The target is a DUF6096 family protein from Eubacteriales.

Target sequence: MNYTKFNVGEKELKLRLDTKNTVALEKVLGTNPVNELMKCAGGQMPSFDFISATLHASLQKFEHGYTMQKVYDLMDEAIEEGKDLADFIPMLMDVFQVSGLLPKEDKDQDPKLTLVKE

Starting minibinder sequence: SKEEKDRKAKKRLNELRDRLREVKRNPSGDSEEKKEELKKELFLLSIFMVKNGPSKKLKKEFIEVIKEAGIQTDFYEFILN

In silico complex, binder last:
Amino acid sequence: MNYTKFNVGEKELKLRLDTKNTVALEKVLGTNPVNELMKCAGGQMPSFDFISATLHASLQKFEHGYTMQKVYDLMDEAIEEGKDLADFIPMLMDVFQVSGLLPKEDKDQDPKLTLVKE
Amino acid sequence: SKEEKDRKAKKRLNELRDRLREVKRNPSGDSEEKKEELKKELFLLSIFMVKNGPSKKLKKEFIEVIKEAGIQTDFYEFILN
């Protein structure tokens, strides 16, 4: 089963965006989550609001009881263990990939065919 | 191996740099769309690089392509640190 692991303290959490929670995330953000993440392609740092909301939505499939406040607490615990945005952002990028929202490297597709329009 | 993944990433980076230079050299009505496509492909390459632990040389080369693409480097310098 495809998911991203998120280890904090002794917890090993499973992250994936299923369709239900992707739609919920879109409503919370007010925009397509993929487009929001792709702003980083232009050099923009993602907001903590985007990171925390995405992490919250990614927990709902396999974990339970994670409110937004508990997500903030999880992030604080990870930061106290030495994680920072350089760990969270690639982790969430992997979540988008395992969830089928972003392509993975080393697929047999020609990048031109995948990304070229018109 | 780590060396093989570094070599794959460098090969891909060179392909993207060549495509970027071609878009700049031969402007057309879809040049901005092609540039946006290349920015997305550079972003996806950065994910591959971070996951595999890129060499210092590859990091520097990638950042130079980001500059050539007209992208502010702060995000990429941060995640590749």
């Amino acid at each position: 089963m495809n998911y991203t692991k998120f280890n904090v303290g002794e917890k090993e959490l499973k992250l994936r965006l299923d369709t239900k929670n992707t739609v919920a995330l879109e409503k919370v953000l007010g925009t397509n989550p993929v487009n929001e993440l792709m702003k980083c392609a232009g050099g923009q740092m993602p907001s903590f609001d985007f990171i925390s909301a995405t992490l919250h939505a990614s927990l709902q499939k396999f974990e339970h009881g994670y409110t937004m406040q508990k997500v903030y607490d999880l992030m604080d615990e990870a930061i106290e263990e030495g994680k920072d945005l350089a760990d969270f952002i690639p982790m969430l990028m992997d979540v988008f990939q395992v969830s089928g929202l972003l392509p993975k490297e080393d697929k047999d597709q020609d990048p031109k065919l995948t990304l070229v329009k018109e | 191996s780590k060396e093989e993944k570094d070599r794959k990433a460098k090969k891909r980076l060179n392909e993207l740099r060549d495509r970027l230079r071609e878009v700049k050299r031969n402007p057309s009505g879809d040049s901005e769309e092609k540039k946006e496509e290349l920015k997305k492909e550079l972003f996806l390459l950065s994910i591959f690089m971070v996951k595999n632990g890129p060499s210092k040389k590859l990091k520097k080369e990638f950042i130079e392509v980001i500059k050539e693409a007209g992208i502010q480097t702060d995000f990429y310098e941060f995640i590749l640190n």

All structures and outcomes here are computed predictions, and none has been checked by experiment.

## Step 1: Phe78Lys

Phe78Lys replaces a ring in binder helix 4 that rests on target Met45, Leu85 and Ala86. The result is a predicted loss. The lysine keeps Ala86 and forms a salt bridge with target Asp87, but the binder shifts and its Phe43 leaves target Cys40 and Met93. The charge pair probably cannot repay the lost hydrophobic packing in this setting.

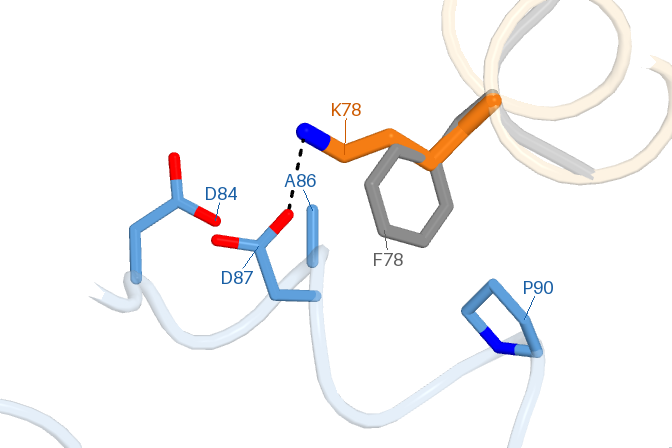
Phe78Lys near target Asp84, Ala86, Asp87 and Pro90, with the old binder overlaid on the new pose (old side chain gray, new orange, target blue). Each close-up shows one of several predicted models, with close polar atoms joined by dashes; only those that persist from model to model count as bonds in the text.

## Step 2: Lys40Arg + Leu44Met + Gln72Arg

In binder helix 2, Lys40 touches target Met38 and Leu44 touches target Pro103, while loop residue Gln72 grazes target Gly42 and Gly43. The predicted effect of the three mutations is negative. Arg40 keeps Met38, Met44 adds target Leu102 and Arg72 settles on Gly43, so the contacts do not explain the loss.

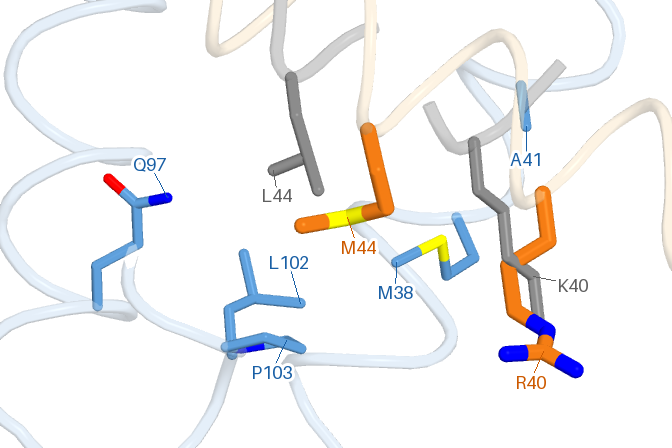
Leu44Met and Lys40Arg with target Met38, Leu102 and Pro103.

## Step 3: Glu41Leu + Phe43Asp + Phe78Leu

Binder Glu41 hardly reaches target Leu115, but Phe43 nestles among target Leu37, Met38, Cys40, Ala41 and Met93, and Phe78 covers the patch around target Met45. This combination gives a large predicted loss, and no reliable pose emerges. Putting a carboxylate in a greasy site is the likeliest cause, though that mutation is not isolated.

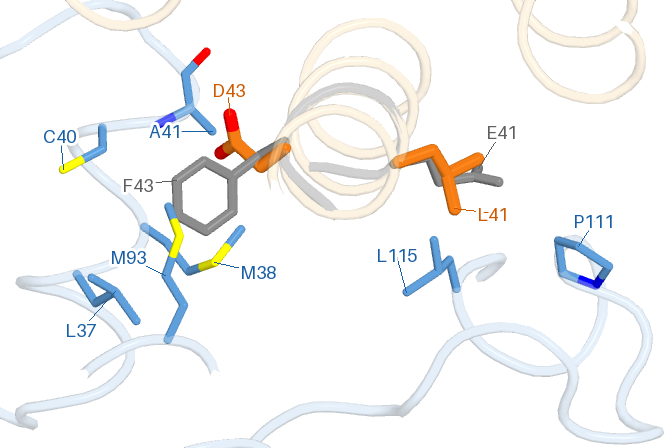
Phe43Asp and Glu41Leu overlaid on the earlier pose, near target Leu37, Met38, Met93 and Leu115.

## Step 4: Lys8Arg

Lys8, in binder helix 1, forms a salt bridge with target Asp106. Swapping it for arginine is computed to be neutral. Arg8 gives up the bridge and only brushes target Gln109, suggesting that this charge pair contributes little.

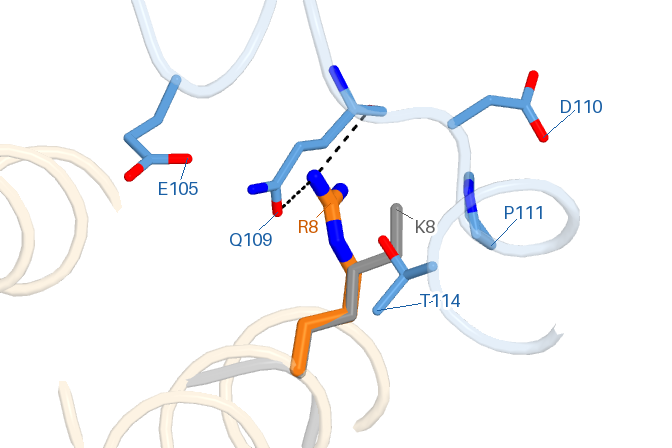
Lys8Arg near target Gln109 and Pro111, with the old binder overlaid on the new pose.

## Step 5: Phe43Val + Phe75Leu + Phe78Tyr

Binder Phe43 and Phe78 change again, now alongside Phe75, which contacts target Cys40, Gly43, Met45, Pro46, Ile89 and Met93. The predicted effect is strongly negative, and the binder can no longer be placed with confidence. Altering three central rings at once probably removes too much fitted hydrophobic surface.

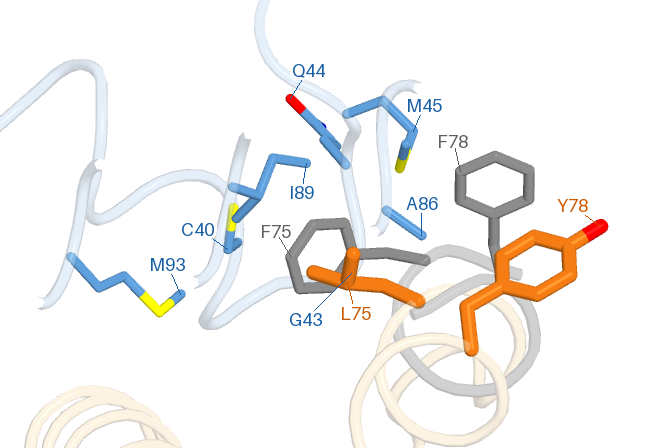
Phe75Leu and Phe78Tyr with target Cys40, Met45, Ala86 and Ile89.

## Step 6: Leu44Ala + Ile47Val + Phe48Leu

Binder Leu44, Ile47 and Phe48 lie against target Pro103, Met93 and Glu105, respectively. Shrinking all three is computed to be highly unfavorable. Val47 and Leu48 still make contact, but Ala44 scarcely reaches the target, and binder Lys51 loses its hydrogen bond to target Gln97. This face of helix 2 seems to need some bulk.

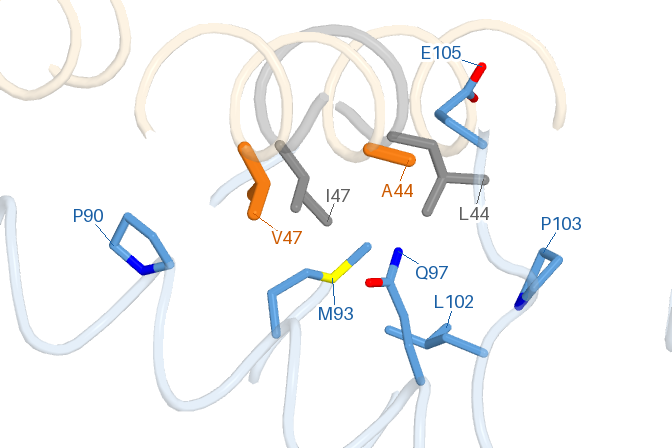
Ile47Val and Leu44Ala with target Pro90, Met93 and Pro103.

## Step 7: Asp30Ser + Lys40Val + Ile79Val

Of these binder residues, only Lys40 has a steady partner, target Met38. The prediction is essentially unchanged. Val40 keeps Met38, Val79 meets target Ile89, and binder Phe75 gains a backbone hydrogen bond with target Gly43. The added contacts bring no clear benefit, so the mutations are dropped.

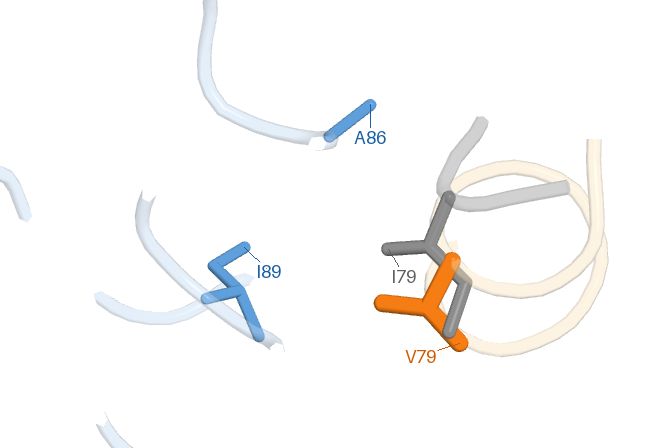
Ile79Val with target Ala86 and Ile89.

## Step 8: Phe48Tyr

Binder Phe48 leans on target Glu105. Adding a hydroxyl makes no real predicted difference, presumably because Tyr48 keeps the same contact and finds no new partner.

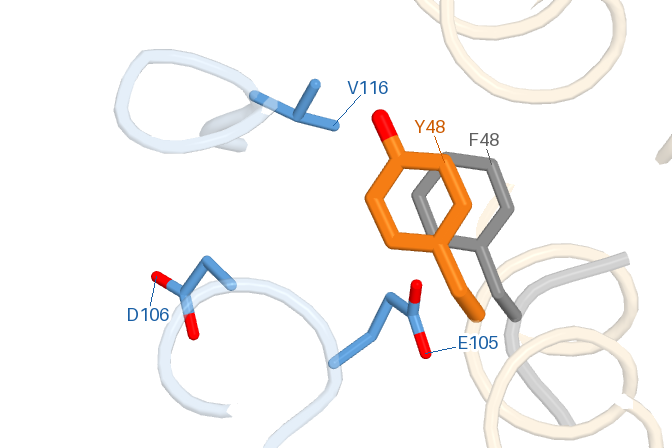
Phe48Tyr with target Glu105, Asp106 and Val116.

## Step 9: Glu37Tyr

Glu37, in binder helix 2, only skims target Leu115 and Val116. Tyrosine here is computed to be neutral, leaving the starting design as the running best. Tyr37 makes no lasting contact, so the position looks peripheral.

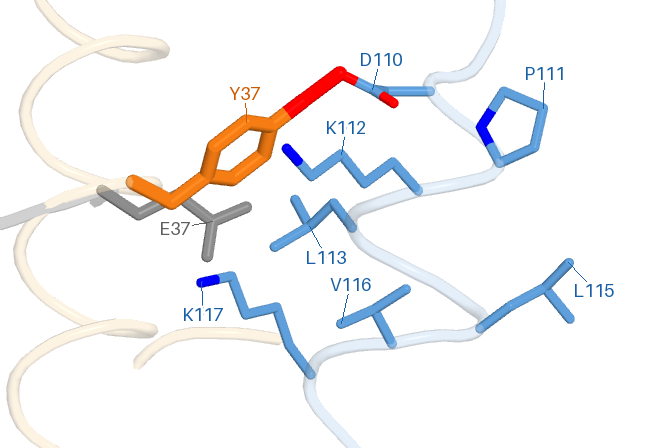
Glu37Tyr with target Leu113, Leu115 and Val116.

## Step 10: Leu44Tyr

Binder Leu44, which touches target Pro103, becomes tyrosine. This is a predicted gain and becomes the running best. Tyr44 reaches target Met38, Met93, Leu113 and Leu115, and the pose adjusts, bringing binder Phe43 onto target Ile89 and binder Ile47 onto target Pro90. The larger ring likely spans hydrophobic surface that leucine leaves uncovered.

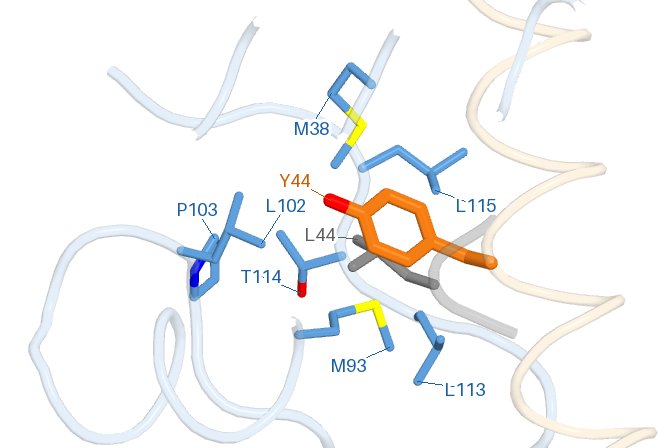
Leu44Tyr with target Met38, Met93, Leu113 and Leu115.

## Step 11: Ile47Tyr

Binder Ile47 now sits on target Pro90 and Met93. Replacing it with tyrosine brings a large predicted loss. Tyr47 contacts target Met93, Asp94 and Gln97 and hydrogen bonds to Asp94, but the binder moves, pulling its Tyr44 off Met93 and its Phe43 off target Ile89. In this background, the ring appears to fit at its neighbors' expense.

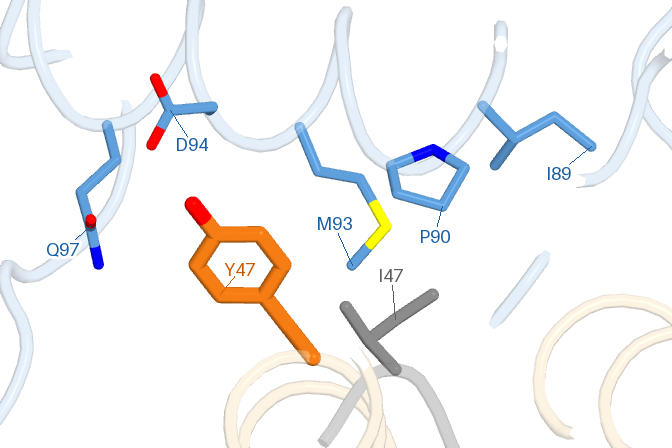
Ile47Tyr with target Pro90, Met93, Asp94 and Gln97.

## Step 12: Phe48Tyr

Phe48Tyr returns with the binder's ring now facing target Pro111. The predicted effect is again negligible, and the mutation is not kept. Tyr48 holds the same contact, so the hydroxyl seems to add nothing.

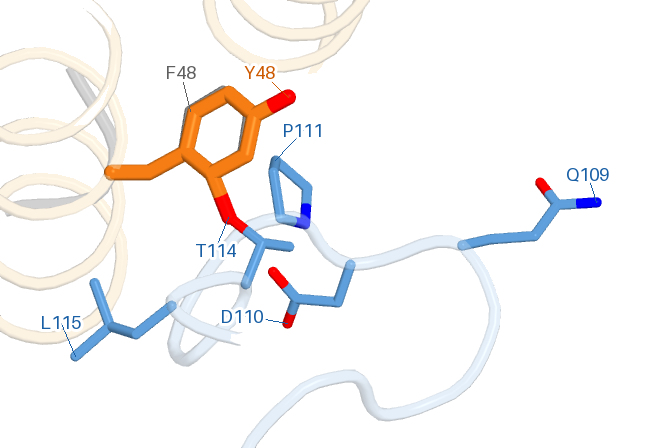
Phe48Tyr with target Gln109, Pro111 and Leu115.

## Step 13: Lys8Arg

In the running best, binder Lys8 also lies against target Pro111. This time arginine is computed to be unfavorable. Arg8 merely grazes target Gln109, and in the shifted pose binder Arg12 leaves Pro111 too. Unlike in step 4, helix 1 has this packing to lose, which may explain the difference.

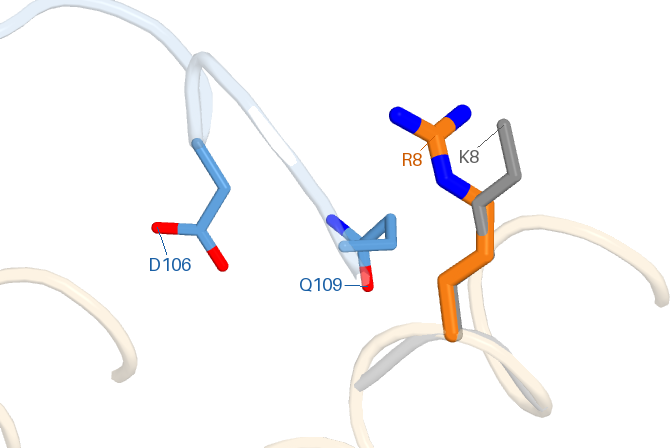
Lys8Arg near target Asp106 and Gln109, with the old binder overlaid on the new pose.

## Step 14: Phe48Ile + Gln72Val + Phe75Leu

Binder Phe48 touches target Pro111. Binder Gln72 and Phe75 both hydrogen bond to the backbone of target Gly43, and Phe75 also meets target Cys40, Pro46 and Ile89. The predicted effect is positive, and all three mutations are carried forward.

Ile48 moves to target Glu105, Val72 makes only glancing contact, and Leu75 covers target Cys40, Gly43 and Met45. Binder Tyr76 gains a hydrogen bond to the Cys40 backbone. The smaller side chains may let the binder reseat, but none can be credited alone.

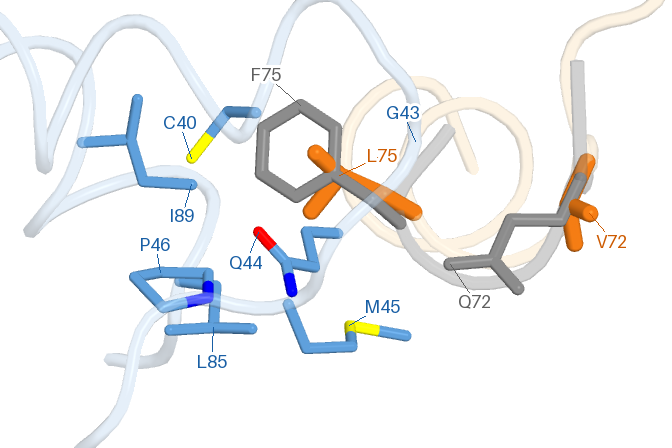
Phe75Leu and Gln72Val with target Cys40, Gly43, Met45 and Ile89.

## Step 15: Lys8Arg + Ile48Tyr + Phe78Lys

Binder Lys8 now has no steady partner, Ile48 touches target Glu105, and Phe78 rests on target Asp84 and Leu85. Together the mutations produce a predicted loss. Arg8 hardly touches the target, Tyr48 loses contact, and Lys78 lies on target Asp84 and Ala86. The pose shifts and binder Tyr76 loses its bond to target Cys40, which may contribute.

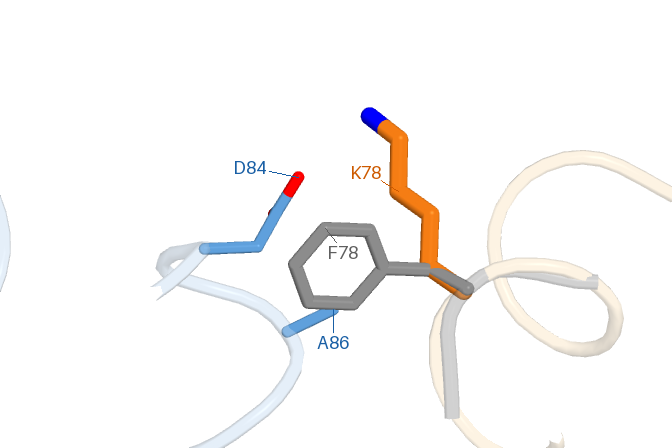
Phe78Lys near target Asp84 and Ala86, with the old binder overlaid on the new pose.

## Step 16: Lys8Arg + Ile47Tyr + Phe78Lys

Lys8Arg and Phe78Lys are tried from the same design, now with tyrosine replacing binder Ile47, which contacts target Pro90 and Met93. The set is computed to be favorable and becomes the running best.

Tyr47 keeps both partners, adds target Asp94 and Gln97, and hydrogen bonds to Asp94. Arg8 has no steady contact, Lys78 meets target Asp84 and Ala86, and binder Leu75 and Ile79 close onto target Ile89. Each mutation has given a predicted loss alone in an earlier background. The contrast with step 15 hints that Tyr47 matters, perhaps accommodated by the step 14 changes, but no variant isolates it here.

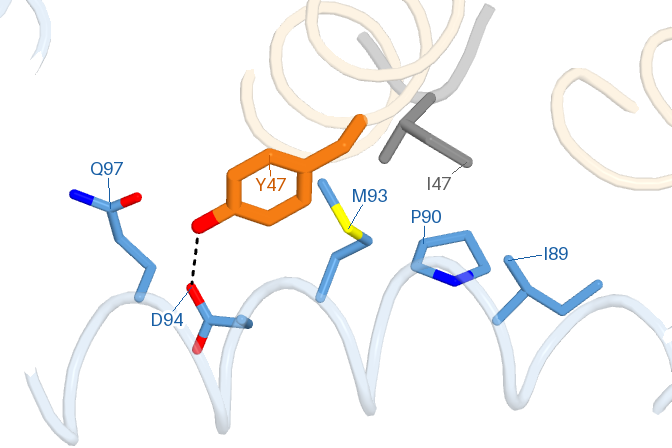
Ile47Tyr with target Ile89, Pro90, Met93, Asp94 and Gln97.

## Step 17: Lys35Leu + Lys39Phe + Ser46Met

In binder helix 2, Lys39 touches target Ala41, while Lys35 and Ser46 have no stable partners. The predicted effect is neutral, so the running best stands. Phe39 keeps Ala41, Leu35 stays clear, and Met46 just brushes target Ile89 and Met93, so little of the added hydrophobic surface seems to be buried.

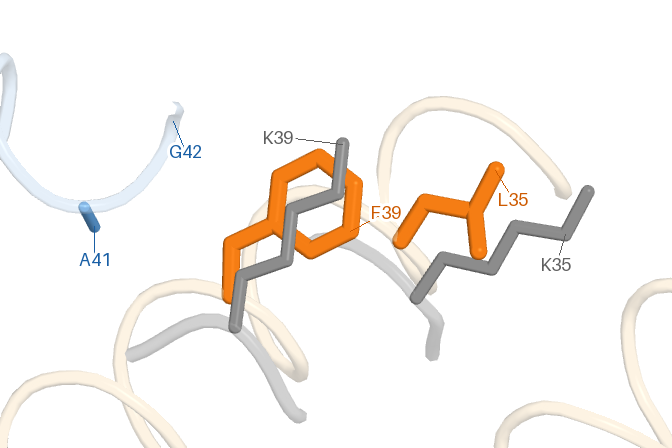
Lys39Phe and Lys35Leu with target Ala41 and Gly42.

## What the predictions favor

The overall best is the step 16 design, a large predicted gain over the start, with a confidently modelled interface. It carries Lys8Arg + Leu44Tyr + Ile47Tyr + Phe48Ile + Gln72Val + Phe75Leu + Phe78Lys.

Final sequence: SKEEKDRRAKKRLNELRDRLREVKRNPSGDSEEKKEELKKELFYLSYIMVKNGPSKKLKKEFIEVIKEAGIVTDLYEKILN

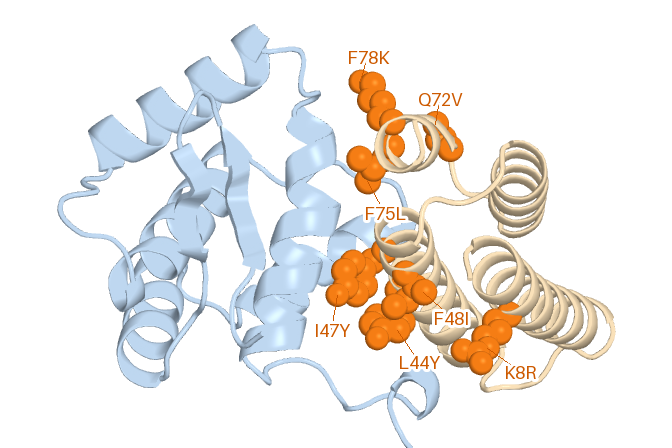
The final complex, with the target pale blue, the binder pale orange and the mutated side chains as orange spheres.

The predictions favor an aromatic face on binder helix 2, centered on target Met93. Binder Phe43 fills the patch around target Leu37, Met38 and Cys40, and Tyr44, the only mutation to give a predicted gain alone, ends up on target Met93, Leu102 and Glu105. Binder Tyr47 and Lys51 offer target Asp94 a hydrogen bond and a salt bridge. On helix 4, hydrophobic Leu75 and Ile79 cover target Ile89, while Tyr76 bonds to the target backbone at Ala41.

The models disfavor combinations that put a charged or small residue at binder position 43, or that shrink 44, 47 and 48 together. Extra hydrophobic bulk at 35, 37, 39 and 46 brings no predicted benefit. Tyrosine at 47 and lysine at 78 are favored only in suitable company, so avoid transferring them to another background without checking that the neighboring packing survives.